# Editing a nanobody against an Acinetobacter DsrH/TusB protein

The starting design is a 124-residue nanobody that sits across a helix and a neighbouring strand of its target, a DsrH/TusB family sulfur metabolism protein from Acinetobacter.

Target sequence: MSYLYLIQADYVATEHALAQLKRVYQTGDAVVVMGDAVLHAQSFAFDHVYILEHDAQMLKTLPEQAQVISYAGFADLSLTYQHCMRFK

Starting nanobody: QVKLEESGGGSVQTGGSLRLTCAASGRTDDIFIMGWFRQAPGKEREFVSGIELDFGITGYADSVKGRFTISRDNAKNTVDLQMNSLKPEDTAIYYCAARGDDEHHRHDDANVYWGQGTQVTVSS

Structure prediction before any mutation:
Amino acid sequence: MSYLYLIQADYVATEHALAQLKRVYQTGDAVVVMGDAVLHAQSFAFDHVYILEHDAQMLKTLPEQAQVISYAGFADLSLTYQHCMRFK
Amino acid sequence: QVKLEESGGGSVQTGGSLRLTCAASGRTDDIFIMGWFRQAPGKEREFVSGIELDFGITGYADSVKGRFTISRDNAKNTVDLQMNSLKPEDTAIYYCAARGDDEHHRHDDANVYWGQGTQVTVSS
């Protein structure tokens, strides 16, 4: 079963959130990162990462593995994945 | 368990407006996103609009951008879809959907809920 993970933590809490995600993340899972959490971009060590388009504007360069996703894409994913966990 | 009830569907002429409402009841504490999908006869269900409830972030399918507006009622667990400038292509059954967190200890059940749907018919 594939999970969608949402990283919604503030900047300070995101290091812990990414560490927790690393322990549960499996091939085929997807990650969406939003808000100030995107500023941890150098620590995104996952195969399938989305960054919300509004928040991607805070980055000069995107990580190679990251894709920009629209709010519509985020809402569609969040409402269609069978399993979803948030890190806040 | 969460129950979703749609209302506001009906028939209108091209250029008309309708307002759909989705009411969520039950254990709604961890619902963080609600939205609308639609399915026209003979077609696959498609995403229409969604709203993330913690930050009020909204998204729209390209086909409805500028014509539809999704909004939430702060005092109630309801979400509205205001549909303006309706076209015959908007004819479909509209389904409300809502999503809560899957905690890691709830591996078997998804926290995605669907309404029964409400018909929208737009005539020429």

Numbering is sequential along each chain and follows no antibody scheme. All structures and binding effects here are computed, and none has been measured.

The target helix spanning Y71 to T80 is covered by the nanobody's I33 in CDR1, framework residues F37 and F47, and E52 and I57 in CDR2. CDR3 meets the following stretch, target Y81 to R86, through R99, D101, D102 and A110. Target R86 forms salt bridges with the binder's D54 and D101 and lies against its F32. This design is the current lead until a mutant improves on it.

1. A110Y is predicted to be harmful. The CDR3 alanine rests against target Q82, whereas tyrosine only grazes Q82 and C84. Binder R99 and D102 also lose contacts with target H83, so the bulky ring probably disturbs how the loop sits on the strand.

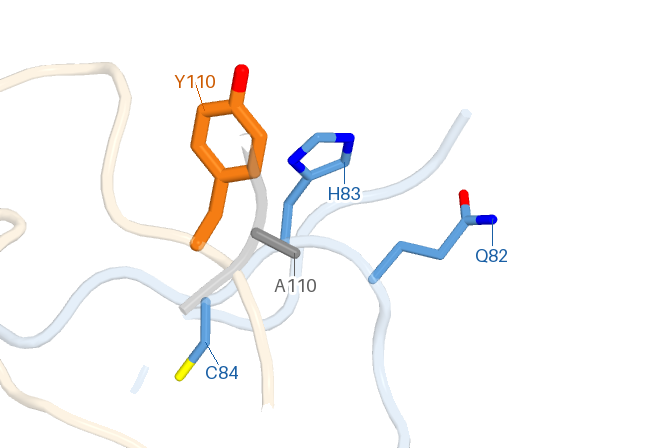
A110Y beside target Q82, H83 and C84, with the old side chain gray, the new one orange and target residues blue. Each close-up shows one of several predicted models, with close polar atoms joined by dashes; only those that persist from model to model count as bonds in the text.

2. T58N comes out behind in the prediction. Threonine and asparagine alike only brush target Y71 from this CDR2 position, and binder D109 gains a backbone hydrogen bond to target H83. The contacts do not explain the setback.

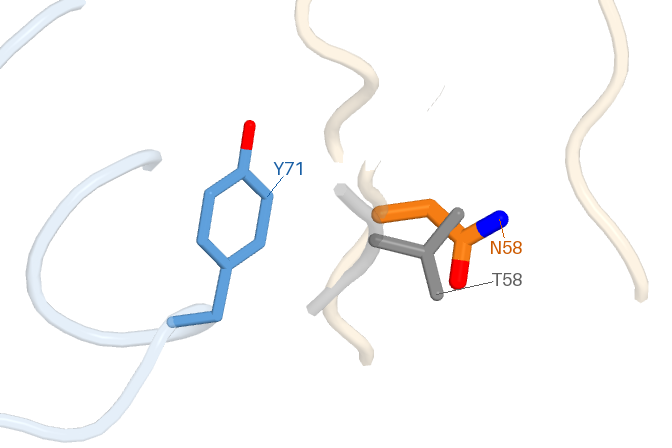
T58N near target Y71.

3. The mutant combining I57L, R99K and G100A is predicted to bind more weakly. Leucine in CDR2 still lies against target Y71, and alanine in CDR3 remains marginal to target C84. Lysine keeps arginine's hydrogen bonds to the backbone of target Y81 and Q82 but gives up its packing on S78 and H83. Binder F37 also loses target T80, and binder D102 its hydrogen bond to H83. The broad guanidinium group may be missed, though these edits cannot be separated.

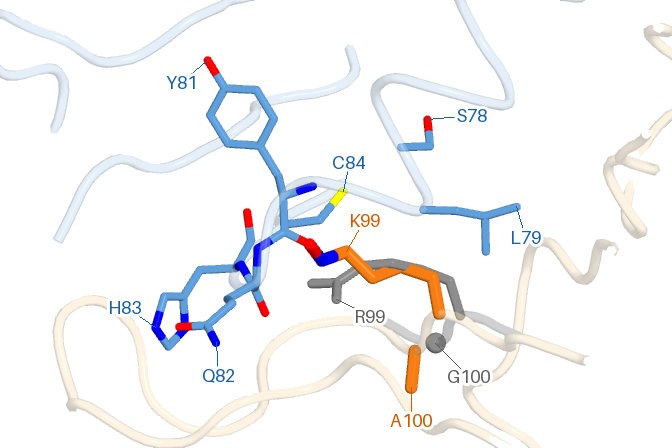
R99K and G100A with target S78, L79 and Y81 through C84.

4. F32L is expected to hurt. In CDR1, phenylalanine spans target L6, C84 and R86, while leucine reaches only L6 and R86. The nanobody shifts, its I33 leaving target A75, S78 and L79 for F74. The larger ring seems to help hold the binder in register along the helix.

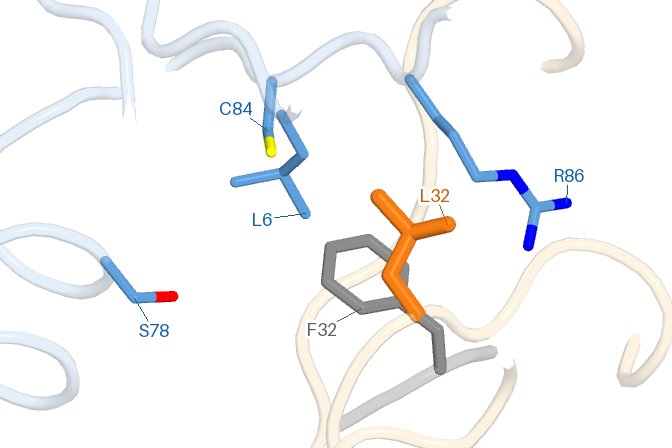
F32L among target L6, S78, C84 and R86.

5. For D30E, R99L and D101W together, the predicted effect is strongly negative. No reliable complex emerges. Binder D30 in CDR1 has no steady contact to lose, but the CDR3 edits remove both the arginine that bonds to the target backbone and an aspartate paired with target R86. Either loss could matter, since neither replacement offers the same chemistry.

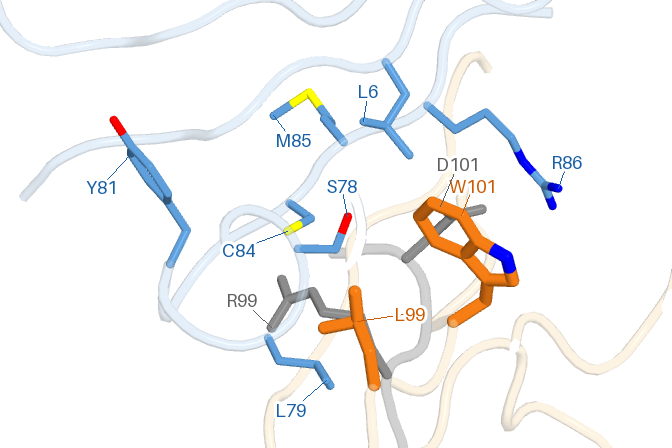
R99L and D101W with target residues including S78, Y81, C84 and R86.

6. R99F alone is predicted to be very harmful. Again the nanobody cannot be placed with confidence, so a single edit at this CDR3 position is enough to unsettle the model. Phenylalanine is rigid and has no side-chain donor for the backbone of target Y81 and Q82, which plausibly makes it a poor fit where helix meets strand.

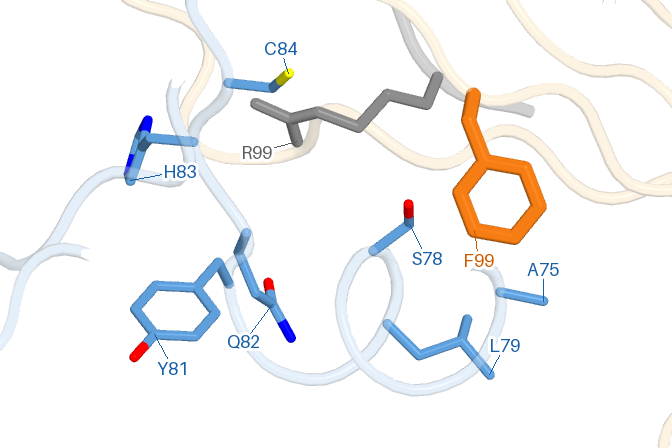
R99F with target A75, S78, L79 and Y81 through C84.

7. E103G is predicted to be helpful, and this mutant becomes the current lead. The CDR3 glutamate has no stable partner, and glycine merely skims target M85. The gains lie elsewhere: binder D102 and H104 hydrogen-bond to the backbone of target C84 and R86, respectively, and binder F55 meets target Q8. Glycine may let the loop bend closer to the strand, although removing a charge could also contribute.

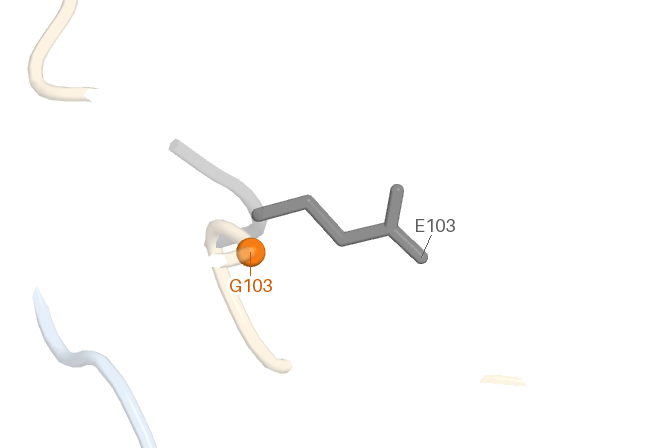
E103G, with no target residue near enough to be drawn.

8. R99S, D102F and R106H jointly come out far behind in the prediction. The mutant has no dependable binding mode, and all three CDR3 residues are well engaged in the current lead. R99 bonds to the backbone of target S78 and Y81, and D102 to target H83 and C84. R106 lies against target Y3, V24, Q26 and M85, with a hydrogen bond to Y5 and a salt bridge to D29. Any of these substitutions could be responsible.

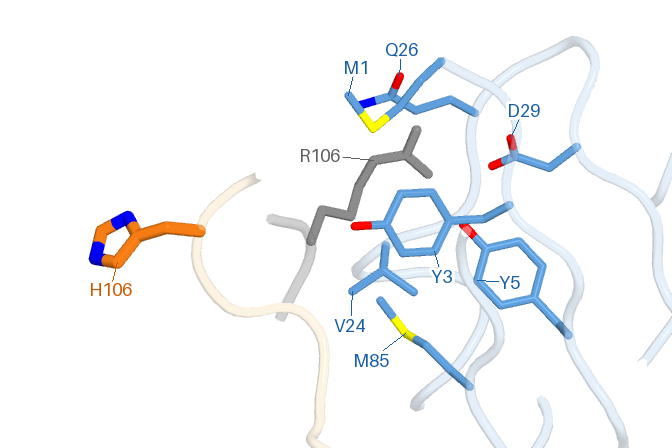
R106H, laid onto the earlier design's pose, with target M1, Y3, Y5, V24, Q26, D29 and M85.

9. With R99Q, the nanobody is predicted to bind more tightly, and the edit joins E103G in the current lead. Glutamine preserves the hydrogen bonds to the backbone of target S78 and Y81 and the packing on S78 and C84, while releasing L79 and H83. Binder D102 trades some strand contacts for target Y3, and binder N111 pairs backbone to backbone with target Q82. Position 99 apparently needs no positive charge, and a shorter, flexible donor may let the surrounding loop settle better.

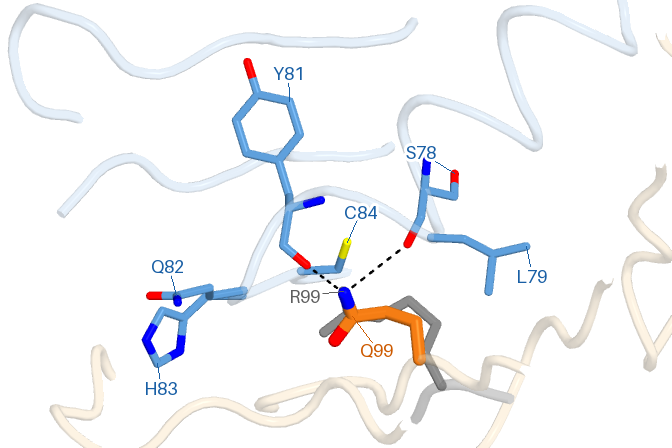
R99Q with target S78, L79 and Y81 through C84.

10. Q99Y is expected to hurt badly. Tyrosine still contacts target S78 and C84 and hydrogen-bonds to S78, but glutamine's bonds to the target backbone are gone. The nanobody moves, and its I33 slides from target A75, S78 and L79 to F74. Taken with R99F, this suggests the site accommodates an aromatic ring poorly, even one bearing a hydroxyl.

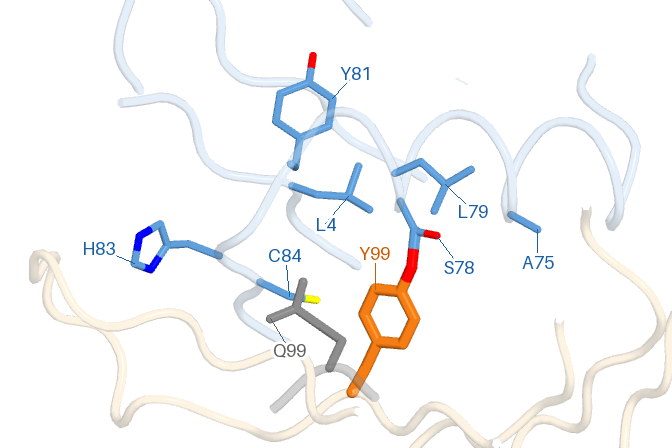
Q99Y with target residues including A75, S78, L79, Y81 and C84.

11. The predicted effect of H105Q, H107T and V112D is positive, and all three enter the current lead. Local changes in CDR3 are modest: residue 105 still grazes target Y3 and M85, residue 107 keeps its backbone hydrogen bond to Y3 but loses the one to H83, and residue 112 still leans on Q82. Binder Q99 gains packing against target L79. Aspartate may suit the polar Q82 better than valine does, but no single edit can be credited.

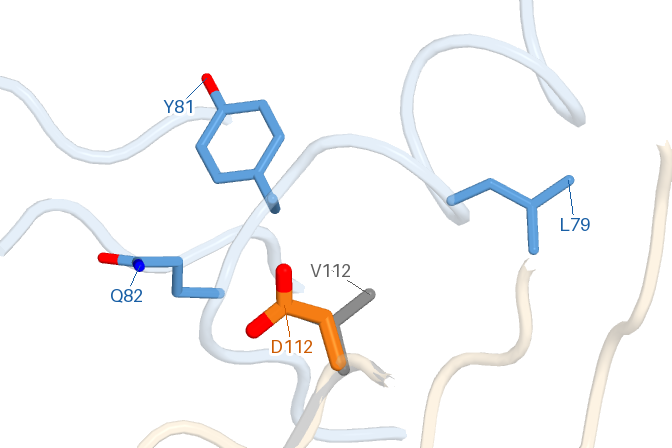
V112D near target L79, Y81 and Q82.

12. The I33Y mutant is predicted to bind much more weakly. This CDR1 isoleucine fits against A75, S78 and L79 on the target helix, and tyrosine exchanges S78 for F74. Binder F32 loses target S78 and binder Q99 loses target L79, so the ring probably crowds a closely fitted patch. A new salt bridge from binder E52 to target R86 does not compensate.

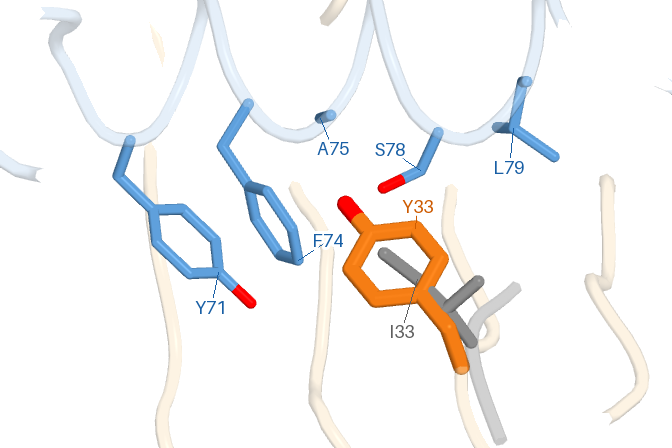
I33Y against target Y71, F74, A75, S78 and L79.

13. Combining D102Y, R106N and D108L is predicted to be severely harmful. The model finds no trustworthy placement. Within CDR3, D108 only skirts target H83, so the likelier causes are the loss of D102's hydrogen bonds to target Y3 and H83 and of R106's long, charged reach to target D29. Their shares remain unresolved.

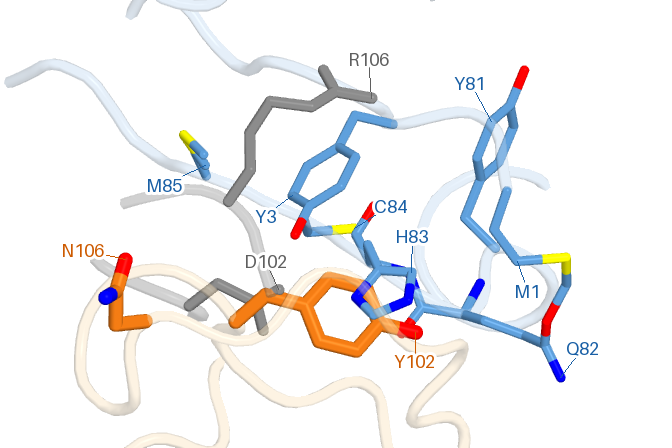
R106N and D102Y, laid onto the earlier design's pose, with target M1, Y3 and Y81 through M85.

14. H104Y is predicted to be harmless, but brings no gain and is not kept. Either ring packs from CDR3 against target F87. Histidine's hydrogen bond to the backbone of target R86 disappears, suggesting that this bond is dispensable when the ring contact remains.

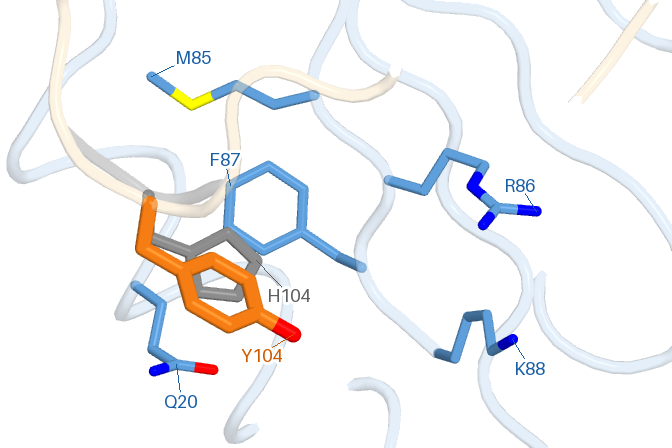
H104Y with target Q20 and M85 through K88.

15. A110T comes out about level in the prediction, so the current lead keeps alanine. Threonine rests on target Q82 just as alanine does. There appears to be room for a slightly larger side chain here, with no reward for filling it.

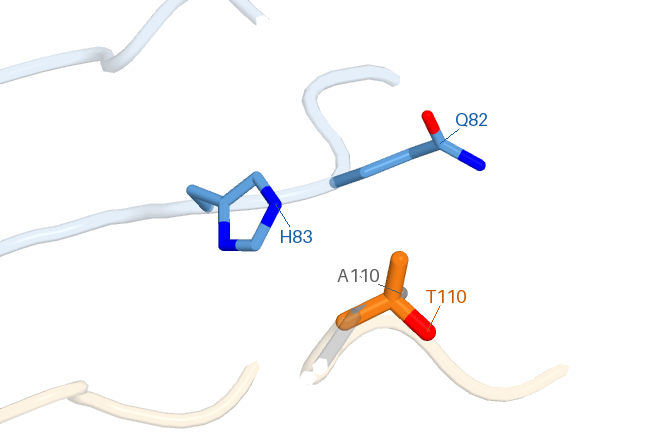
A110T beside target Q82 and H83.

16. N111V has a large negative predicted effect. The backbone pairing of this CDR3 residue with target Q82 survives, while binder D102 swaps its hydrogen bond to target Y3 for one to the backbone of C84. Such small changes hardly explain the size of the drop. Asparagine may support a loop shape that branched valine cannot.

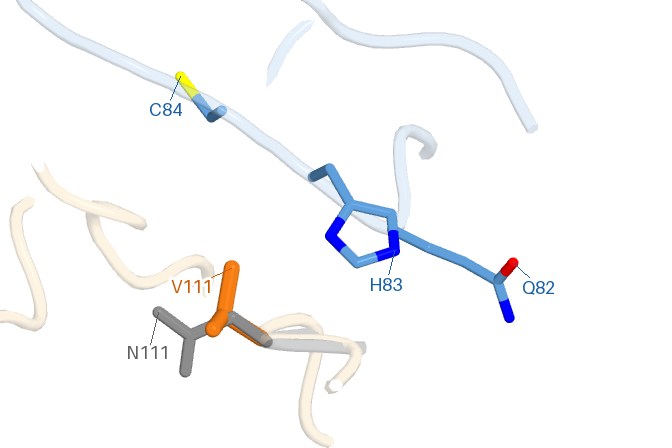
N111V beside target Q82, H83 and C84.

17. Together, G100I, D102N and D108P are expected to hurt. CDR3 positions 100 and 108 stay at the margin of the interface. Residue 102, however, loses its hydrogen bonds to target Y3 and H83 and its backbone pairing with C84, and binder D101 loses its bond to the backbone of target R86. The carboxylate may matter, or isoleucine and proline may reshape the loop around it.

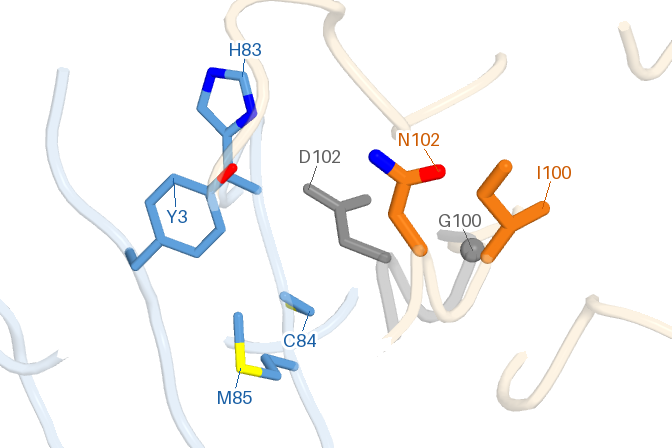
D102N and G100I with target Y3, H83, C84 and M85.

18. A110N leaves predicted binding essentially unchanged and is not carried forward. Asparagine keeps the contact with target Q82 and adds a hydrogen bond to H83, while binder E52 gains a salt bridge to target R86. These polar contacts may only repay the cost of displacing water.

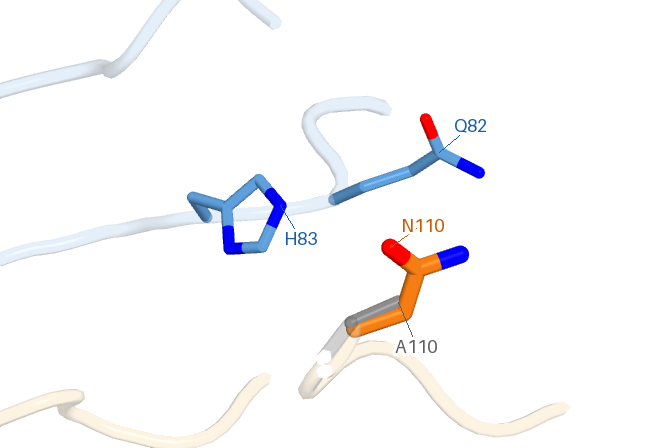
A110N beside target Q82 and H83.

The best design overall is mutant 11, which carries R99Q, E103G, H105Q, H107T and V112D. It is predicted to bind far more tightly than the starting nanobody, and its interface is modelled with confidence.

Final nanobody: QVKLEESGGGSVQTGGSLRLTCAASGRTDDIFIMGWFRQAPGKEREFVSGIELDFGITGYADSVKGRFTISRDNAKNTVDLQMNSLKPEDTAIYYCAAQGDDGHQRTDDANDYWGQGTQVTVSS

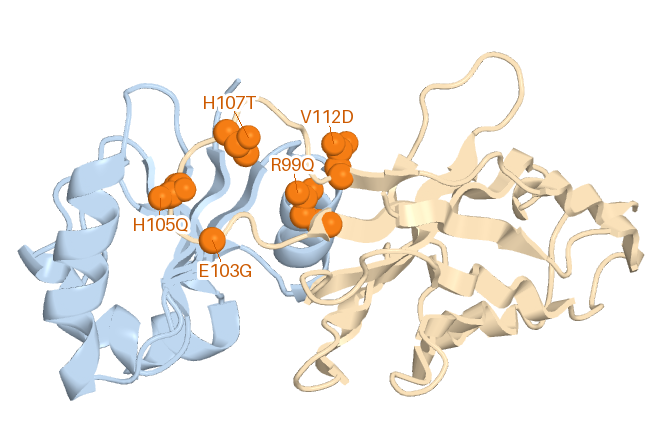
The whole final complex, with the target pale blue, the binder pale orange and side chains that differ from the start as orange spheres.

On the target helix, the predictions favor closely fitted hydrophobic packing. Binder I33 fares better than tyrosine against target A75, S78 and L79, and neighbouring F32 fares better than leucine. Framework F37 and F47 complete this face, though neither is varied. Where helix meets strand, binder position 99 does best with a flexible polar side chain, glutamine ahead of arginine, and aromatic rings are best avoided there.

Along the target strand, the predictions favor a CDR3 that lies close enough to pair backbones, with glycine at 103 and asparagine at 111. They support keeping the binder's acidic D54 and D101 by target R86, its D102 by target Y3 and H83, and its R106 by target D29, although that evidence comes from contacts and combined edits. Binder Q105, T107 and D112 are favored as a set. Position 104 accepts histidine or tyrosine, and position 110 accepts small side chains, but a bulky tyrosine there is predicted to weaken binding.